The target is a bacterial SUI1 domain-containing protein.

Target sequence: MRQESYKKQVPQGTQVYSTDPDPLPPPAAPDPGPPPKQQTARIWRDSKRRKGKTVTVIGGLQHDPATFEELLKTLKKSLGAGGTFKDGEIEIQGDHREAISAFFLKLGYKVKAVGG

Starting antibody Fv, numbered sequentially along each chain: VH: EVKLHQSGAELVNPGASVKISCKAPGYTSRTNYIEWVKQRPGHGLEWIGEIYLEDGDTNYNEKFKDKATFTADTSSNTAYMQLSSLTSDDSAVYYCAKGAIIYWGQGTTVTVSS VL: DIELTQSPSSMYASLGERVTITCKASQDVKGYLNWFQQKPGKSPKTLIYHASRLKDGVPSRFSGSGSGQDYSLIISSLEFEDMGIYYCLQSASPTSTFGGGTKLELK

A model of the two together, with the target as the first chain:
Amino acid sequence: MRQESYKKQVPQGTQVYSTDPDPLPPPAAPDPGPPPKQQTARIWRDSKRRKGKTVTVIGGLQHDPATFEELLKTLKKSLGAGGTFKDGEIEIQGDHREAISAFFLKLGYKVKAVGG
Amino acid sequence: EVKLHQSGAELVNPGASVKISCKAPGYTSRTNYIEWVKQRPGHGLEWIGEIYLEDGDTNYNEKFKDKATFTADTSSNTAYMQLSSLTSDDSAVYYCAKGAIIYWGQGTTVTVSS
Amino acid sequence: DIELTQSPSSMYASLGERVTITCKASQDVKGYLNWFQQKPGKSPKTLIYHASRLKDGVPSRFSGSGSGQDYSLIISSLEFEDMGIYYCLQSASPTSTFGGGTKLELK
């Protein structure tokens, strides 16, 4: 319990100011992945089960979880549709292939349709 | 339904070059890659490479890097493949495709005369 | 480059039989694997995209399955019109590759 408050402050253990006032090294930032121009959003339609529901799937992207969450949130708001992030892929309810392609193109990604 | 239209058959001399066109009519908003595929008579399919129409960026199969050159005209939504220094091994049907090879052109037959 | 190995390279089957064709990748292709049919003298026709998704207009007797490195195309009940050569393609890397093909002939 109290040991965990120690680790929050110091990669090296105890808090010591006897050395150079330089701050402790910041925690390693999550790797944001390649910039949009170096990524291709792969977009396809998927008909989930016999219930007749269609989703648009976006795959092939490399981002940290916070960036995926922001992309998902923006897409859901922009399209007025439900969606989820699962197994490295974004799923948006409905057939929104054209609008989603335009969305990623506007953000600077390359886009490749993967199927019908 | 995406339809790709390729230029017509070519009969060419050894050592010459040929340029094949592939037009993606009006409905290209979902992808800007055009991919090229080779098939010699009696043989399987070989991926040659691809071009991104918007900026001309290319990916080539290493086998074809010194044989094929891709270009694009974004105003007409047309991709081109030039084949150089033609030999009998280059006699084949050449396809363009898009959407991770989901939509196919009709093919262009290139025959290199003896 | 990711290599794809199709099996068998050729086969004979009877009308109504269940046919299975396999495609093994040299590394994980994450479901970015398509299946095509080519009849003599014709352009290839897409059957399956993203491992298991049936392209619109393709008969429901065709199905695809698999993940990682191992994928299959299945014809549940072979019909006369299914004769031809079948190819797989991976598009997981910037350099796509085709399998060597499987020739399917009717007995």
């Amino acid at each position: 319990m109290r040991q965990e408050s120690y680790k929050k402050q110091v990669p090296q253990g105890t808090q010591v100011y006897s050395t150079d006032p330089d701050p402790l090294p910041p925690p390693a930032a999550p790797d944001p992945g390649p910039p949009p121009k170096q990524q291709t959003a792969r977009i396809w339609r998927d008909s989930k089960r016999r219930k007749g529901k269609t989703v648009t799937v976006i795959g092939g992207l490399q981002h940290d979880p916070a960036t995926f969450e922001e992309l998902l949130k923006t897409l859901k708001k922009s399209l007025g549709a439900g969606g989820t992030f699962k197994d490295g892929e974004i799923e948006i309810q409905g057939d929104h292939r054209e609008a989603i392609s335009a969305f990623f193109l506007k953000l600077g990604y390359k886009v490749k349709a993967v199927g019908g | 339904e995406v339809k790709l239209h390729q230029s017509g058959a070519e009969l060419v001399n050894p050592g010459a070059s040929v340029k094949i066109s592939c037009k993606a009519p009006g409905y290209t908003s979902r992808t800007n890659y055009i991919e090229w595929v080779k098939q010699r008579p009696g043989h399987g399919l070989e991926w040659i490479g691809e071009i991104y129409l918007e900026d001309g960026d290319t990916n080539y199969n290493e086998k074809f890097k010194d044989k094929a050159t891709f270009t694009a005209d974004t105003s007409s939504n047309t991709a081109y493949m030039q084949l150089s220094s033609l030999t009998s091994d280059d006699s084949a049907v050449y396809y363009c495709a898009k959407g991770a090879i989901i939509y196919w052109g009709q093919g262009t037959t290139v025959t290199v005369s003896s | 480059d990711i290599e794809l190995t199709q099996s068998p390279s050729s086969m004979y089957a009877s009308l109504g039989e269940r046919v299975t064709i396999t495609c093994k990748a040299s590394q994980d292709v994450k479901g970015y694997l398509n299946w095509f049919q080519q009849k003599p003298g014709k352009s290839p026709k897409t059957l399956i995209y993203h491992a298991s998704r049936l392209k619109d207009g393709v008969p429901s007797r065709f199905s695809g399955s698999g993940s990682g490195q191992d994928y299959s195309l299945i014809i549940s009940s072979l019909e006369f019109e299914d004769m031809g050569i079948y190819y797989c393609l991976q598009s997981a890397s910037p350099t796509s590759t085709f399998g060597g093909g499987t020739k399917l002939e009717l007995k």

All structures and binding outcomes here were computed, not measured.

## Round 1: heavy 35 and 50

Heavy E35D+E50Y was predicted to be strongly affinity-lowering. Heavy E50 had formed a salt bridge with target K112, which heavy E35 only grazed. The variant could not be placed reliably. Replacing the lysine's acidic partner with a bulky, neutral ring is a plausible cause, though neither change was tested alone.

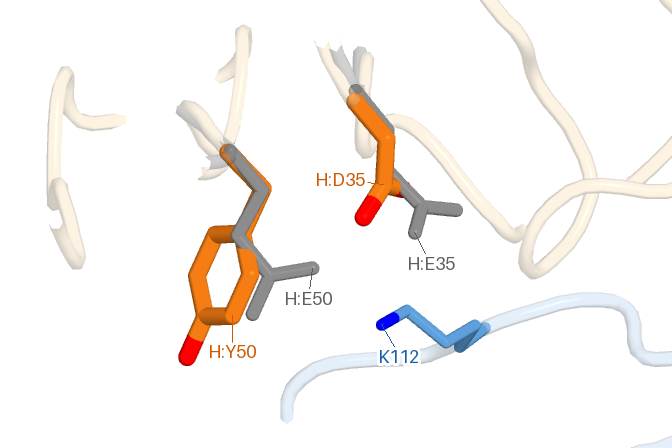
Heavy E35D+E50Y laid onto the earlier pose near target K112, with old side chains gray, new ones orange and target residues blue. These views use one predicted model apiece and draw its polar contacts as dashes; the description keeps to bonds found in a majority of the models.

## Round 2: light 50 and 53

The predicted effect of light H50S+R53K was weaker binding. In CDR-L2, H50 had rested against target W44, while R53 paired with target D46. No trustworthy pose emerged, but lysine keeps the positive charge, so the likelier cost was serine offering the tryptophan too little surface.

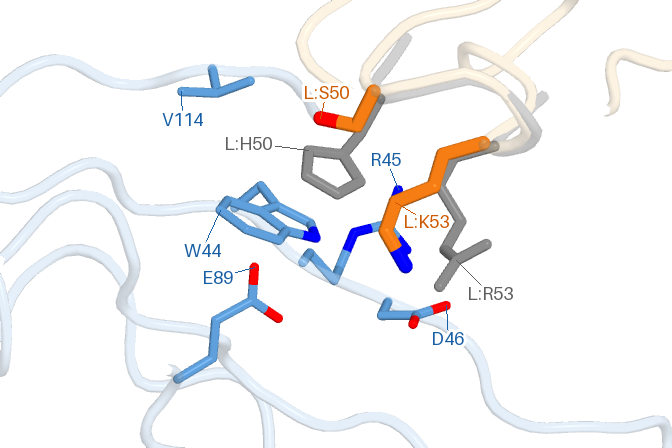
Light H50S+R53K laid onto the earlier pose, with target W44, R45, D46, E89 and V114.

## Round 3: heavy 30 and light 32

As modelled, heavy R30N + light Y32E left the antibody worse at binding. Heavy R30 had made a salt bridge with target E98. Light Y32 had lain against target R42 and W44 and hydrogen-bonded to the G60 backbone. Glutamate probably could not replace that aromatic packing, but the new pose was too uncertain to tell.

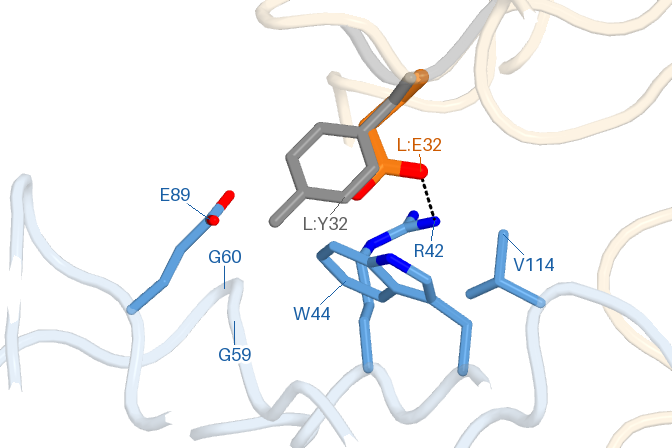
Light Y32E with target R42, W44, G60 and nearby residues.

## Round 4: heavy 55 and light 93

Heavy D55Q + light S93G was predicted to be affinity-enhancing, and both changes were kept. Heavy 55, in CDR-H2, traded a salt bridge with target K110 for a hydrogen bond to the target Y109 backbone. Light 93 made only marginal contact before and after, but neighboring light A92 gained a backbone hydrogen bond to target R42. Glycine may have let CDR-L3 settle, although either change could explain the gain.

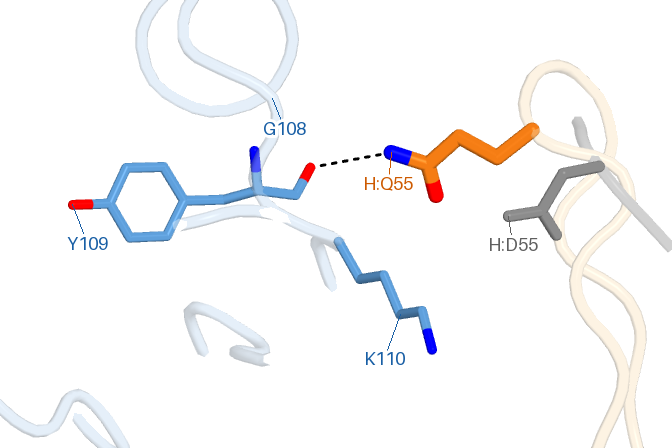
Heavy D55Q with target G108, Y109 and K110.

## Round 5: heavy 52 and light 50

The expected effect of heavy Y52E + light H50V was weaker binding than the best design so far. Heavy Y52 had leaned on target K110 and K112, whereas glutamate held neither despite its complementary charge. Light V50 still met target W44, but the pose moved and light Y49 lost its hold on target R45 and G115. New contacts elsewhere apparently did not compensate.

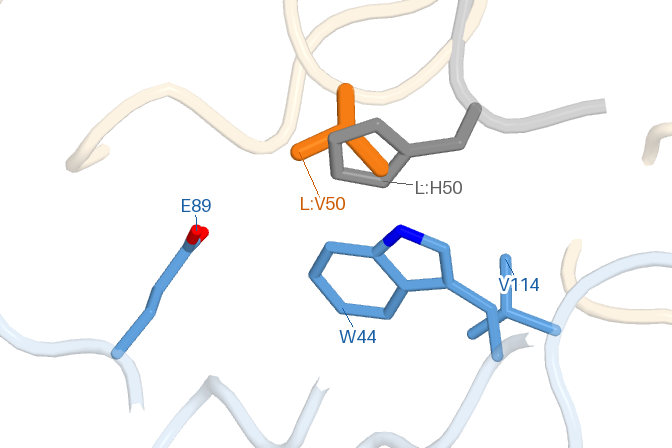
Light H50V with target W44, E89 and V114.

## Round 6: heavy 32 and 98

In the model, heavy N32M+K98I made a poorer binder. Heavy N32, in CDR-H1, had hydrogen-bonded to the target V111 backbone. Methionine touched target S101, L105 and V111 but could not supply that bond. Heavy 98 had no stable target contact in either form, so any cost there was presumably indirect, perhaps through the shape of CDR-H3.

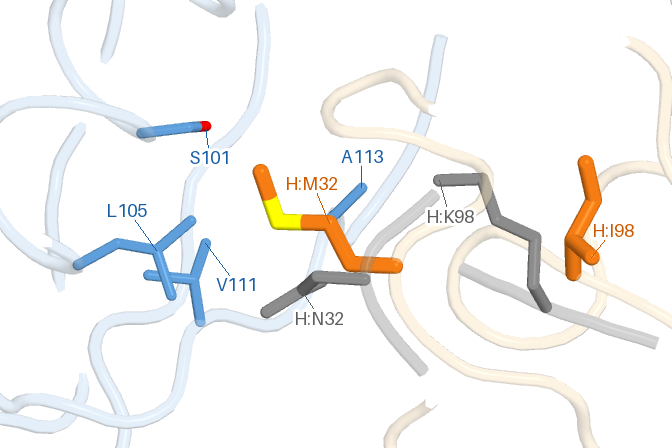
Heavy N32M+K98I with target S101, L105, V111 and A113.

## Round 7: light 50 and 91

Light H50F+S91Y was computed to be affinity-lowering. Light H50 had contacted target W44, and the light S91 backbone had hydrogen-bonded to target R42. Neither new ring found a lasting contact, the pose shifted, and light Y49 also came off target W44. Two larger side chains may have crowded this patch.

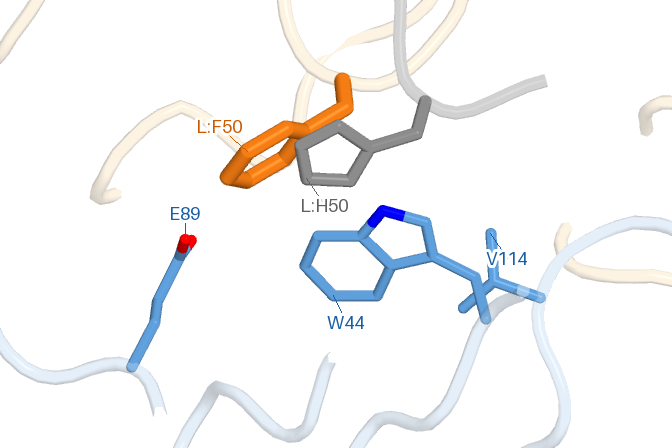
Light H50F with target W44, E89 and V114.

## Round 8: heavy 28 and 29

The predicted effect of heavy T28P+S29L was much weaker binding. These CDR-H1 residues had sat against a target helix, with T28 touching target E98, and S29 hydrogen-bonding to it while contacting target S101. Proline kept only a glancing contact and leucine had no steady partner. Beyond removing hydroxyl groups, the pair may have distorted the loop, since proline restricts the backbone.

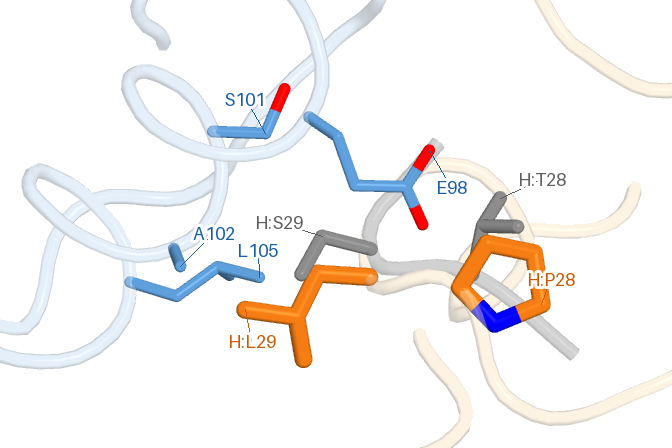
Heavy T28P+S29L with target E98, S101, A102 and L105.

## Round 9: heavy 99 and light 53

As modelled, heavy G99D + light R53K left the antibody better at binding, and both were carried forward. Light K53 kept the salt bridge with target D46, added packing against W44, and avoided the arginine's close approach to positively charged target R49. Reduced repulsion may have helped. Heavy 99 still only brushed target A113 and V114, but adjacent heavy A100 gained packing against V114, so either change may have contributed.

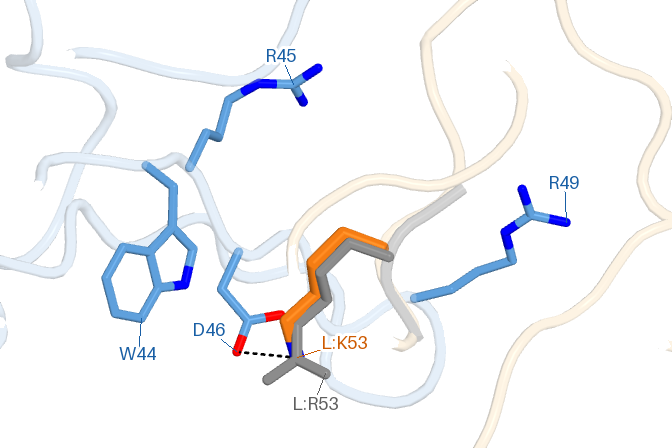
Light R53K with target W44, R45, D46 and R49.

## Round 10: heavy 33 and 102

Heavy Y33L+I102T was predicted to be affinity-enhancing and joined the best design so far. Heavy L33 lay against target K112 as tyrosine had, suggesting that a ring was unnecessary. In CDR-H3, T102 kept the contact with target G115 and added a hydrogen bond to its backbone, which isoleucine's side chain cannot do. CDR-H1 also gained packing against target S101 and L105, so the benefit may have been shared.

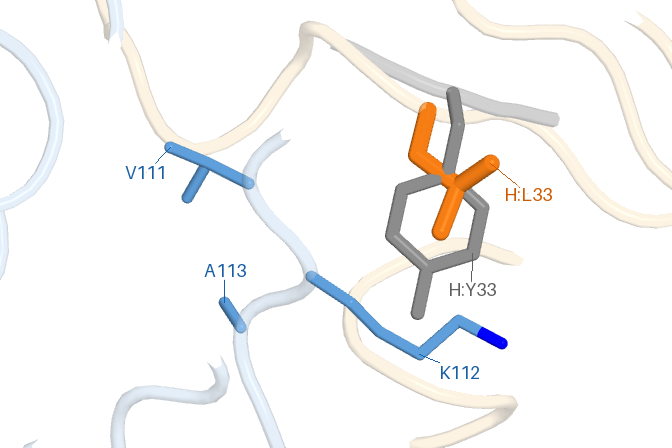
Heavy Y33L with target V111, K112 and A113.

## Round 11: heavy 52 and 55

With heavy Y52D+Q55D, binding was expected to be neither stronger nor weaker, and the pair was not kept. Both aspartates formed salt bridges with target K110, replacing tyrosine's packing there and glutamine's bond to target Y109. Heavy S29 meanwhile lost its helix contacts. The extra charge pairing seemingly just offset these losses.

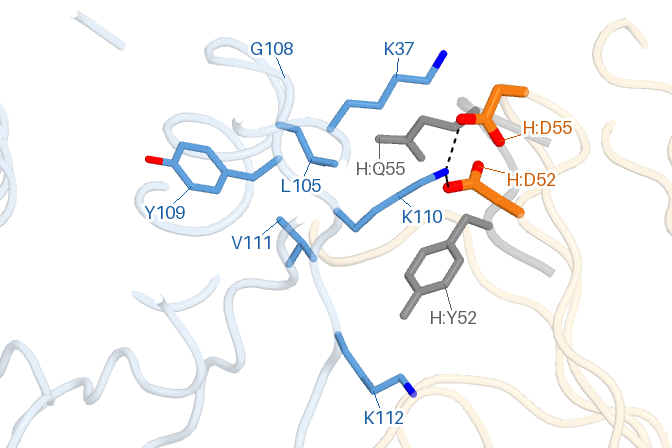
Heavy Y52D+Q55D with target Y109, K110, K112 and surrounding residues.

## Round 12: heavy 32 and 57

In the model, heavy N32G+D57L left the antibody worse at binding. Heavy N32 had touched target L105, and heavy D57 had formed a salt bridge with target K110. Neither replacement held a contact, and heavy S29 again left the helix. That fits glycine having no side chain to pack and leucine no charge to offer a lysine.

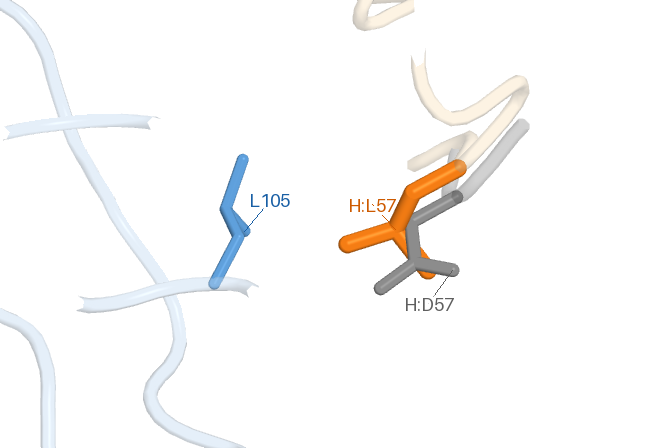
Heavy D57L with target L105, the old binder laid onto the new pose.

## Round 13: heavy 30 and 100

Heavy R30K+A100N was predicted to be roughly affinity-preserving and was not adopted. Heavy K30 lost the salt bridge with target E98 but also escaped the like charge of target R97. Heavy N100 still touched target V114 but lost alanine's packing against K112 and backbone bond with A113. New contacts from heavy Y103 to target G115 and G116 may have balanced this.

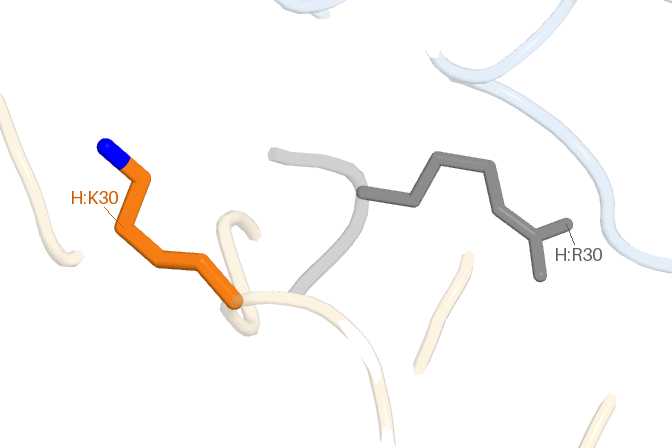
Heavy R30K, the old binder laid onto the new pose, with no target residue near enough to draw.

## Round 14: heavy 33 and light 56

The computed effect of heavy L33I + light D56R was weaker binding. Isoleucine preserved the packing against target K112. Light D56 had formed a salt bridge with target R45, whereas arginine found no stable partner, making the charge reversal the more probable cause.

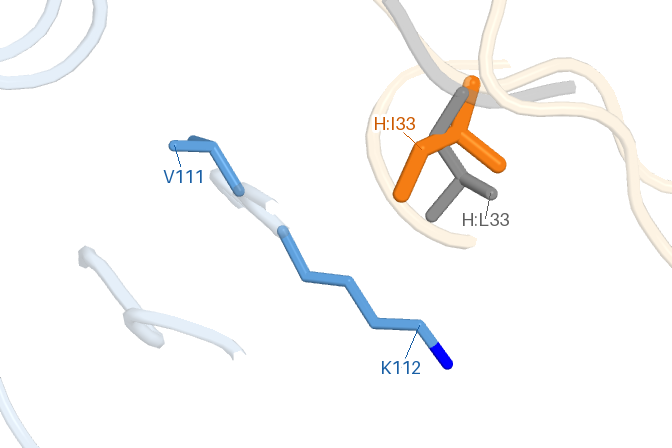
Heavy L33I with target V111 and K112.

## Round 15: heavy 57 and light 50

As modelled, heavy D57E + light H50Y bound about as well as the best design so far, which stayed unchanged. Heavy E57 retained the salt bridge with target K110, suggesting that charge mattered more than length. Light Y50 kept the contact with target W44, reached V114 and hydrogen-bonded to E89. The contacts do not explain why these additions brought no gain.

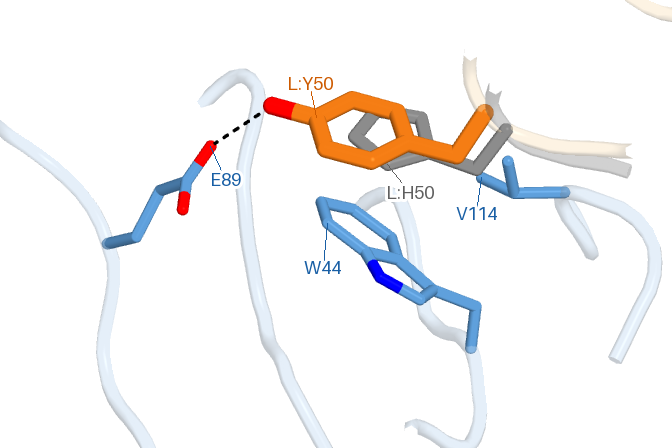
Light H50Y with target W44, E89 and V114.

## The resulting design

The overall best came from round 10 and carried heavy Y33L+D55Q+G99D+I102T and light R53K+S93G. It was predicted to bind far better than the start, with a confidently modelled interface.

Final sequence: VH: EVKLHQSGAELVNPGASVKISCKAPGYTSRTNLIEWVKQRPGHGLEWIGEIYLEQGDTNYNEKFKDKATFTADTSSNTAYMQLSSLTSDDSAVYYCAKDAITYWGQGTTVTVSS VL: DIELTQSPSSMYASLGERVTITCKASQDVKGYLNWFQQKPGKSPKTLIYHASKLKDGVPSRFSGSGSGQDYSLIISSLEFEDMGIYYCLQSAGPTSTFGGGTKLELK

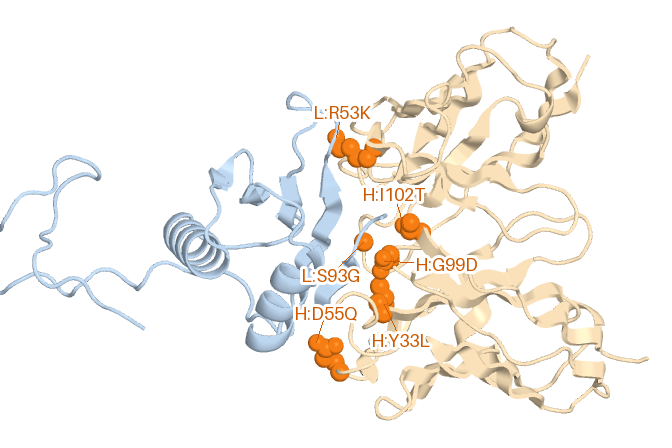
The final complex, with the target pale blue, the binder pale orange and side chains that differ from the start as orange spheres.

## What this target wants

The predictions favor acidic residues at heavy 50, heavy 57 and light 56, facing target K112, K110 and R45 respectively, and lysine at light 53 opposite target D46. Around target W44 they favor tyrosines at light 32 and 49, with histidine or tyrosine at light 50. Leucine at heavy 33 suffices to pack against target K112.

They also favor hydrogen bonds involving backbone: heavy Q55 to target Y109, heavy A100 to target A113, heavy T102 to target G115, and small residues at light 91 to 93 to target R42. Against the target helix, small polar residues at heavy 28, 29 and 32 look worth keeping.

Because changes came in pairs, these preferences are inferences. The predictions argue against removing or reversing the three acidic charges, adding bulk at light 91, or putting proline and leucine at heavy 28 and 29. Piling more acids around target K110 brought no predicted benefit.